# A minibinder against a bacterial thiamine-binding protein domain

The target was a bacterial thiamine-binding protein domain-containing protein, possibly just one domain of it: MSVIAELSIFPMDKGVSMSPYVARVVTVIKQSGLAYDFGPMGTTVEGDWDEVMQTVSACYKELEKDCDRIYLTLKVDSRKGRTNGLKGKTDSVAAKLEK

The starting design was a minibinder of 94 residues: GVSLSVEVDPAGGGLYEVAVRIRFYRESPFEQQATTQAVKPQILRLIEDDPDADPNIDLSLRRSPDGLETEITLRLIAGRASAEAIRNYPFNLN

The site on the target combined strand residues, including S8, F10, F38, T43, R69 and Y71, with a helix carrying M18, S19, V22 and A23. Loops added M12, V16, P40 and M41, making much of the surface nonpolar. The binder laid its first helix across this site, from F30 to E48, while its strand residues L59, L61 and I72 gathered around target M41.

All the structures and binding effects described here came from computation, and none from experiment. Each design was made by mutating the incumbent, the best design up to that point.

## Along the interface helix and the neighbouring strands

The first design combined Q32→L, L44→F and N94→H, and came out far behind the start in the prediction. Binder Q32 had rested on target P40, and L44 had sat among target F10, M12 and Y71, while N94 only grazed the surface. The mutant could not be placed on the target with confidence, so there were no new contacts to interpret. A phenylalanine may have crowded the leucine's site, but the three mutations could not be judged separately.

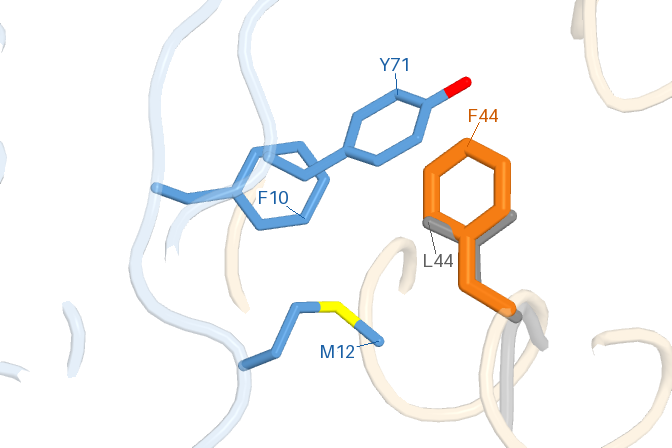
Binder L44→F beside target F10, M12 and Y71, with the old side chain in gray, the new one in orange and the target's residues in blue. Throughout, dashed lines are the polar contacts of just the one model drawn; only those that persist from model to model count as bonds in the text.

Q33→W, N92→Y and N94→L together were predicted to be strongly deleterious. Binder Q33 had hydrogen-bonded to the backbone of target G39 and G42. The tryptophan gave up those bonds, formed one to target T43 and reached target V22 and V26, while binder F30 lost its hold on target S19, V22 and A23. Binder Y92 found a hydrogen bond to the backbone of target G15, and L94 hardly engaged. The bulky indole plausibly displaced F30, although it was never tested alone.

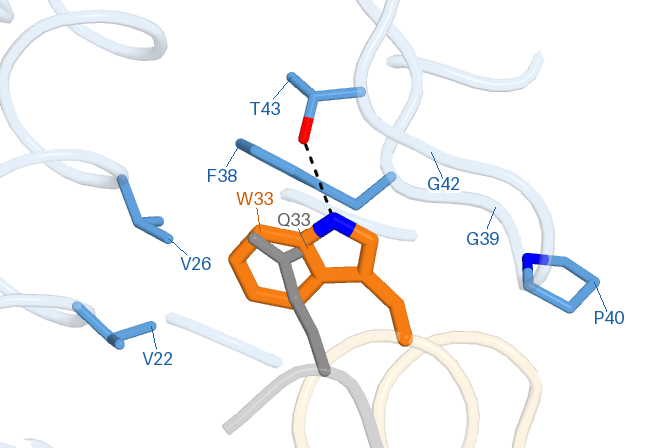
Binder Q33→W with target V22, V26, F38, G39, G42 and T43.

F30→L alone made the design much less likely to bind, by the model. The binder's phenylalanine had bridged S19, V22 and A23 on the target helix and F38 on the target strand. Leucine touched only target V22 and V26. Binder P29 gained contact with target G39, but binder Q33 came off target F38 and binder A38 off target V16. Being hydrophobic was apparently not enough to replace a broad, flat ring.

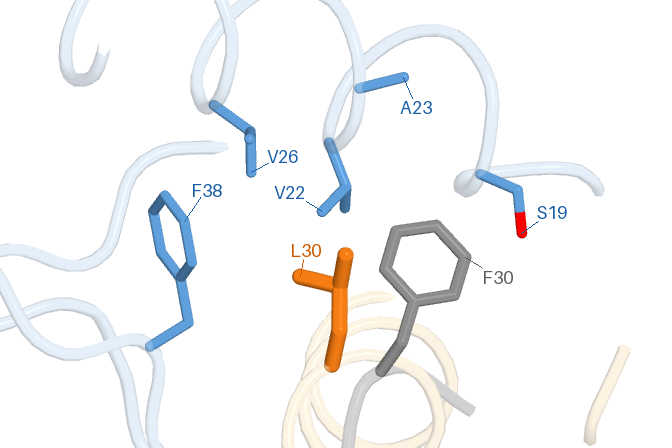
Binder F30→L with target S19, V22, A23, V26 and F38.

One residue earlier, P29→V was predicted to be beneficial. The proline had only skimmed target F38, G39 and P40, whereas valine packed against them, and binder A38 picked up target M18. The branched side chain probably filled a gap at this end of the helix. This design became the incumbent, and V29 was carried forward.

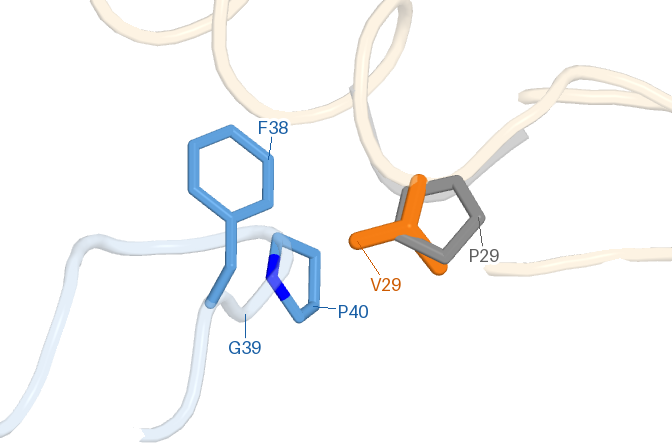
Binder P29→V beside target F38, G39 and P40.

On the binder's third strand, L61→V was expected to hurt. Leucine had covered both P40 and M41 of the target loop, but valine, a carbon shorter, reached only M41. The extra length seemed to matter for spanning the distance from strand to loop.

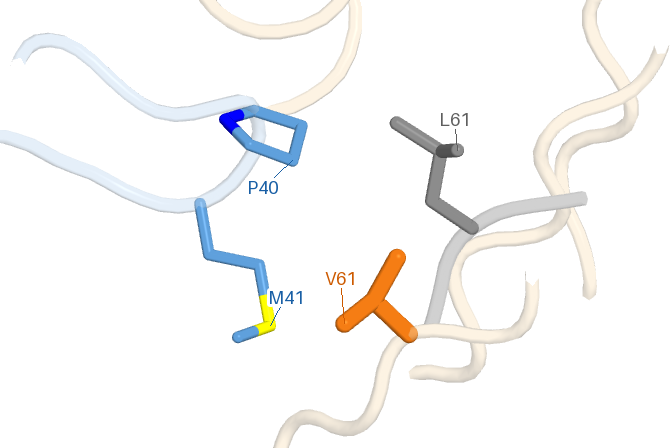
Binder L61→V next to target P40 and M41.

Back on the helix, Q33→I was predicted to destabilize the complex severely. In the incumbent, the glutamine lay against target F38, P40 and G42 and hydrogen-bonded to target T43 as well as the G39 and G42 backbone. No reliable bound arrangement emerged for the mutant. Isoleucine has no side-chain donor or acceptor, so the likeliest explanation was that it left those polar groups without a partner.

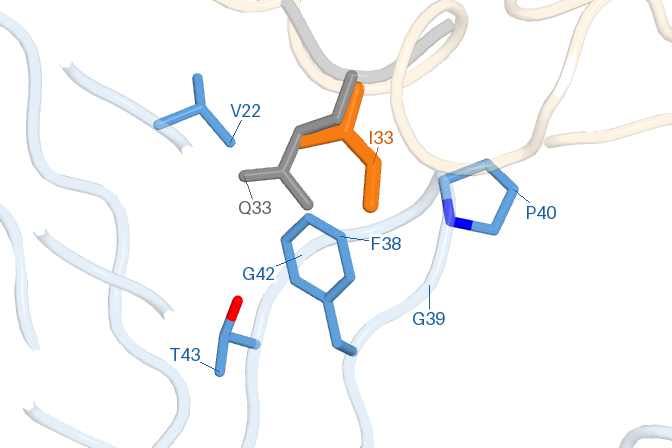
Binder Q33→I with target F38, G39, P40, G42 and T43.

With F30→N, the design fell far behind the incumbent in the prediction. Where the ring had spread over target S19, V22, A23 and F38, the small polar asparagine merely brushed F38. Binder A38 also lost target M18. Like the leucine result, this suggested that the patch needed a large nonpolar face to cover it.

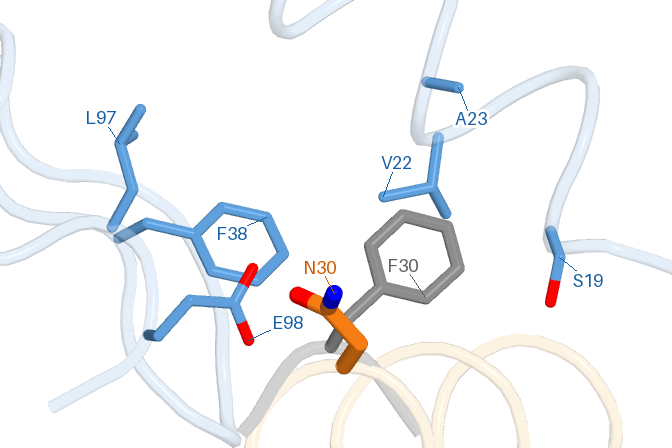
Binder F30→N with target S19, V22, A23 and F38.

## Around target F10, M12 and R69

The model made binding much less likely for R45→F. The binder's arginine had donated a hydrogen bond to the backbone of target M12. Phenylalanine cannot do that and found no lasting contact of its own, and binder A38 again parted from target M18. The arginine appeared to tether this end of the helix to the target loop.

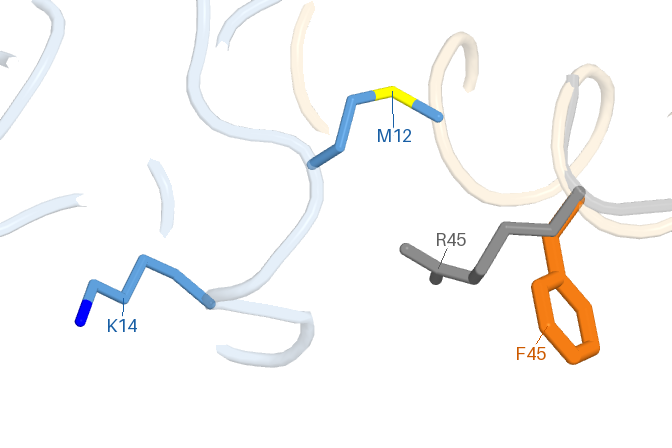
Binder R45→F near target M12 and K14.

K40→R was predicted to be neutral. Lysine and arginine both hydrogen-bonded to target S8 and lay along target F10. Each offers a long aliphatic stem with a donor at the tip, which was presumably why they were interchangeable. The incumbent kept its lysine.

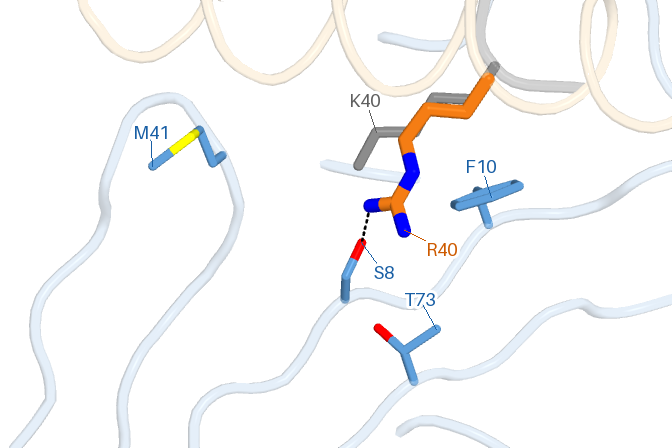
Binder K40→R with target S8, F10, M41 and T73.

For E48→D, the predicted effect was deleterious. Both acids formed a salt bridge with target R69, so the contacts did not explain the difference. The shorter aspartate may have made the bridge with poorer geometry.

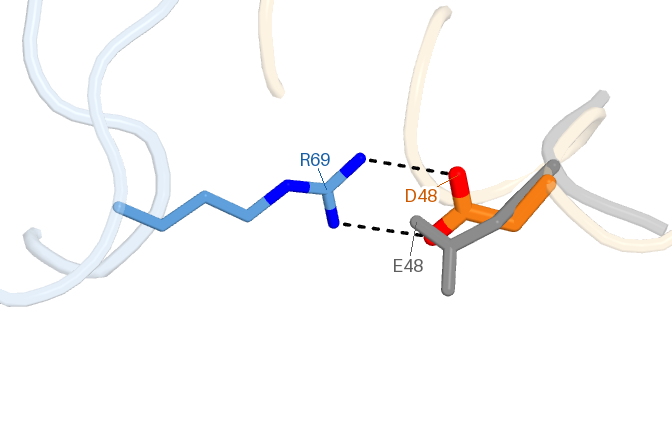
Binder E48→D opposite target R69.

The next design carried P41→A, L68→E and N92→V, and came out ahead in the prediction. Binder A41 kept the proline's contact with target F10 but not with M12. In the binder's loops, V92 rested on target V16 as the asparagine had, and position 68 had no stable contact before or after. Binder Q42 gained target V16, binder A38 lost target M18, and binder Q37 lost its hydrogen bond to target S8 and its packing on V22. Replacing a mid-helix proline with alanine could have relaxed the helix, though this design alone could not assign the credit. It became the incumbent with all three mutations.

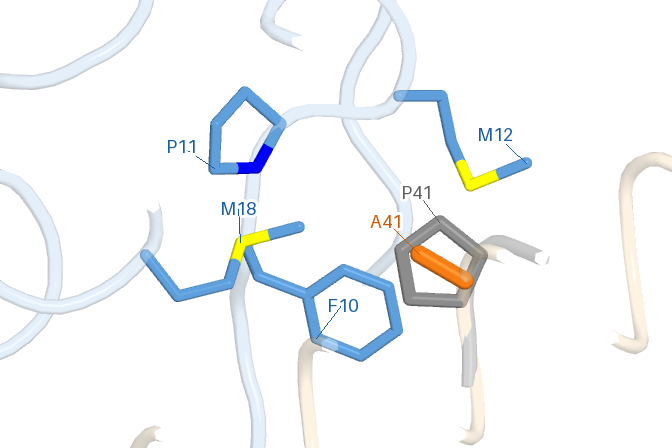
Binder P41→A with target F10, P11, M12 and M18.

On that background, Q37→F was predicted to stabilize the complex. The glutamine, by now without its hydrogen bond, had touched only target F10 and M18. Phenylalanine kept those and added target S8, V22 and M41, linking the target's strand, helix and loop. An aromatic ring probably suited this largely nonpolar hollow better than an amide did. F37 joined the incumbent.

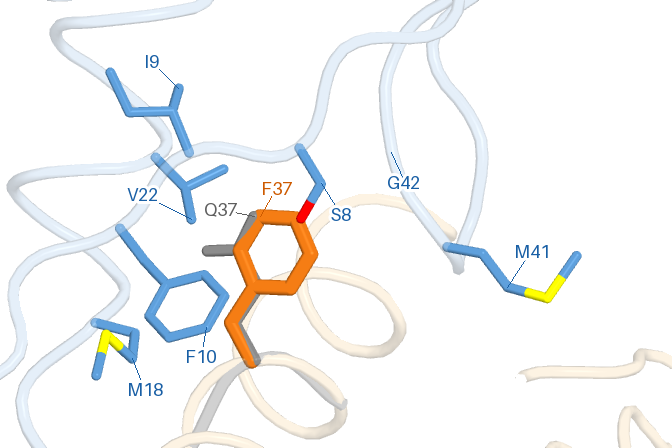
Binder Q37→F among target S8, F10, M18, V22 and M41.

R45→L was expected to hurt badly. The hydrogen bond to the backbone of target M12 disappeared, and leucine made no consistent contact in its place. The binder also shifted on the target, with F30 and Q33 leaving target F38 and binder F37 leaving target V22. Changes so far along the helix supported the idea that the arginine helped hold it in register.

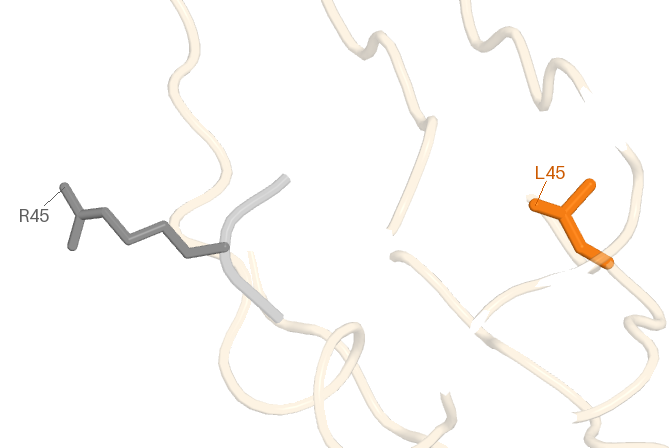
Binder R45→L, with the old binder laid onto the new pose and no target residue near enough to be drawn.

At the adjacent position, L44→D was predicted to be strongly deleterious. Leucine had nestled among target F10, M12 and Y71, which the aspartate scarcely reached. New hydrogen bonds appeared from binder K40 to target Y71 and from binder N94 to target S19, while binder Q33 lost its bond to target T43. A short, charged side chain in this hydrophobic patch probably both sacrificed packing and paid to shed water.

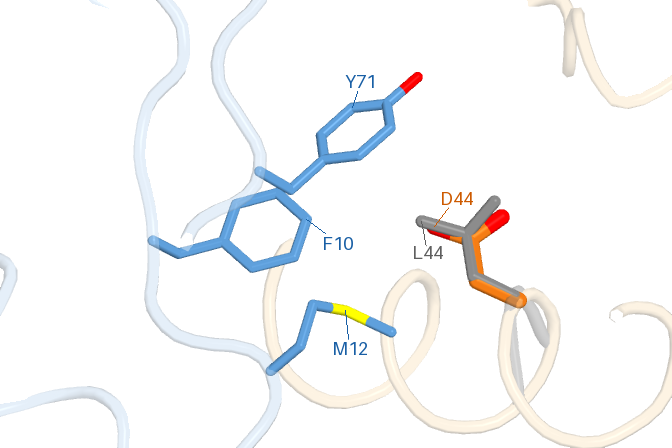
Binder L44→D beside target F10, M12 and Y71.

A41→P, which restored the starting residue, left the design far behind in the prediction. Proline regained target M12, but binder F37 lost target M18 and V22, and the bond from binder Q33 to target T43 broke. Proline lacks the backbone NH of a regular helix, so it may have distorted the segment that presented these side chains. This single mutation showed that the model preferred alanine here, at least with F37 present.

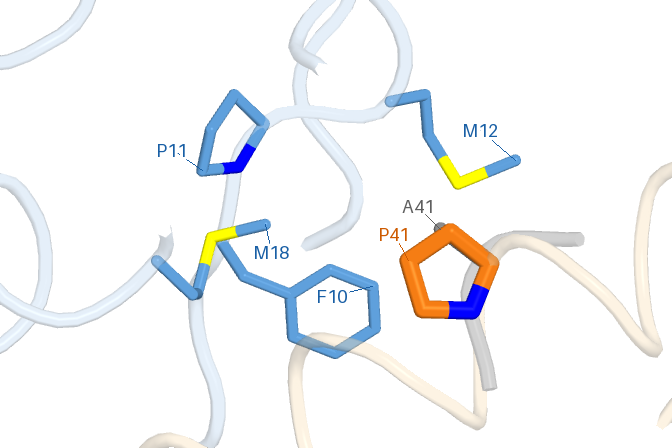
Binder A41→P with target F10, P11, M12 and M18.

## The target's P40–M41 loop and the hollow beside it

Q32→E was predicted to make little difference. Glutamate leaned on target P40 just as glutamine had, which suggested that the contact depended on their shared shape more than on charge. The incumbent retained Q32.

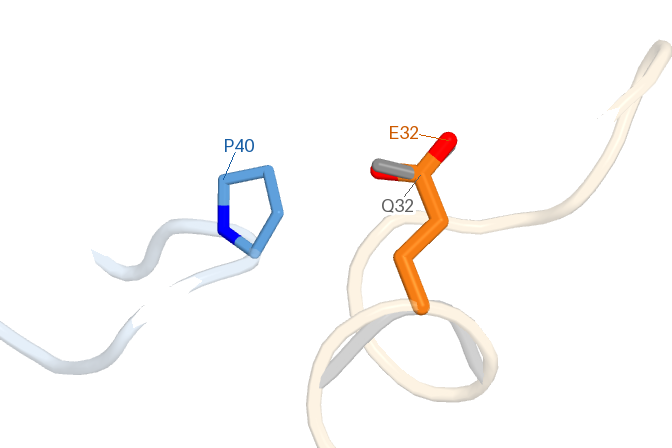
Binder Q32→E next to target P40.

Combining F37→I, L59→S and I72→V gave a design less likely to bind, by the model. Binder I37 held on to target F10, M18 and V22 but no longer reached S8 or M41. Binder S59 and V72 still touched target M41, although V72 fell short of target P40. All three side chains had shrunk, and the cost probably came from thinner packing around this loop, with no way to apportion it.

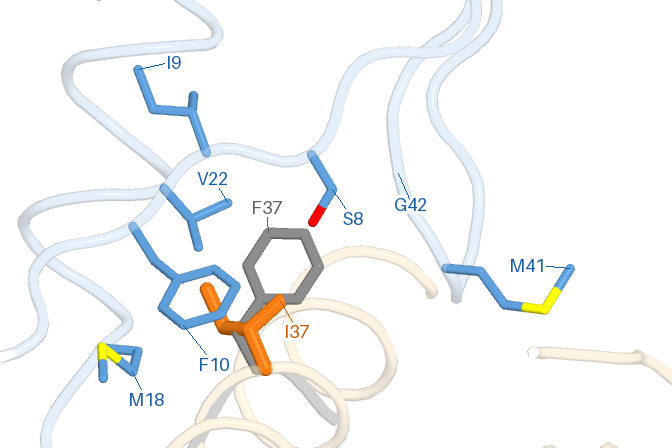
Binder F37→I among target S8, F10, M18, V22 and M41.

F30→Y, F37→W and K40→R were jointly predicted to destabilize the complex. Binder Y30 kept the phenylalanine's contacts and added a hydrogen bond to the backbone of target S19. Binder R40 bonded to target S8, which the incumbent's lysine no longer did. Binder W37, however, traded target V22 for G42, and binder Q33 lost its bond to target T43. The larger indole may have intruded on the glutamine's site, but neither aromatic mutation was tested alone.

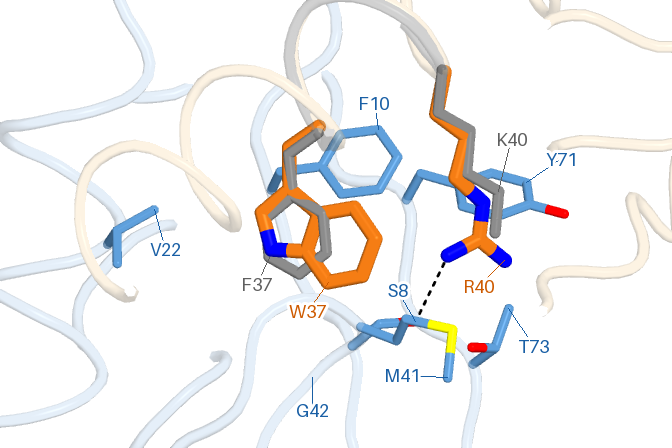
Binder F37→W and K40→R with target S8, F10, V22, M41, G42, Y71 and T73.

Made alone on the same incumbent, K40→R came out about level in the prediction. Arginine stayed against target F10 and added hydrogen bonds to target S8 and T73, while binder F37 lost target M41, perhaps offsetting the gain. Lysine was kept, and the result pointed to one or both aromatic mutations as the source of the preceding design's decline.

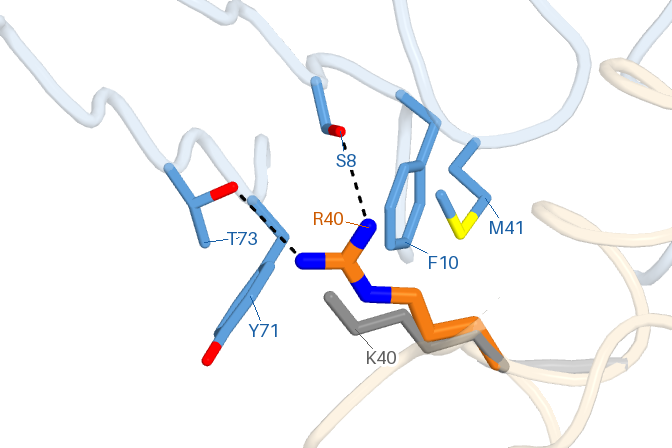
Binder K40→R with target S8, F10, M41, Y71 and T73.

## The interface as a whole

The best design was the incumbent established by Q37→F, which also carried P29→V, P41→A, L68→E and N92→V. It was far more likely to bind than the start, by the model, and its interface was predicted with confidence.

Its sequence was: GVSLSVEVDPAGGGLYEVAVRIRFYRESVFEQQATTFAVKAQILRLIEDDPDADPNIDLSLRRSPDGEETEITLRLIAGRASAEAIRNYPFVLN

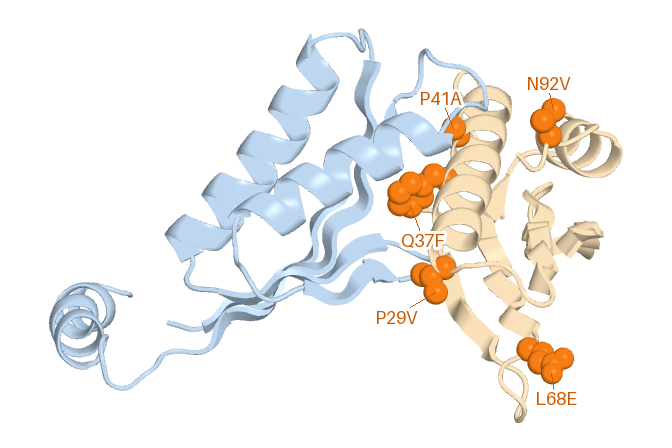
The whole final complex, with the target in pale blue, the binder in pale orange and the side chains that differ from the start as orange spheres.

The predictions favored a binder helix with closely fitted nonpolar side chains. Valine at 29 sat against target F38, G39 and P40, phenylalanine at 30 covered the target helix, phenylalanine at 37 filled the hollow between target F10, V22 and M41, and leucine at 44 met target F10, M12 and Y71. Alanine was preferred to proline at binder position 41, and leucine to valine at 61, where it could reach target P40.

The favored polar anchors were binder Q33 for the backbone of target G39 and G42, binder R45 for the backbone of target M12, and binder E48 for target R69. Binder position 32 tolerated glutamate and position 40 arginine, although added hydrogen bonds there brought no predicted gain. By the model, the things to avoid were hydrophobic replacements at 33 or 45, smaller non-aromatic residues at 30, aspartate at 44 or 48, shorter side chains around the target's P40–M41 loop, and a proline in the middle of the interface helix.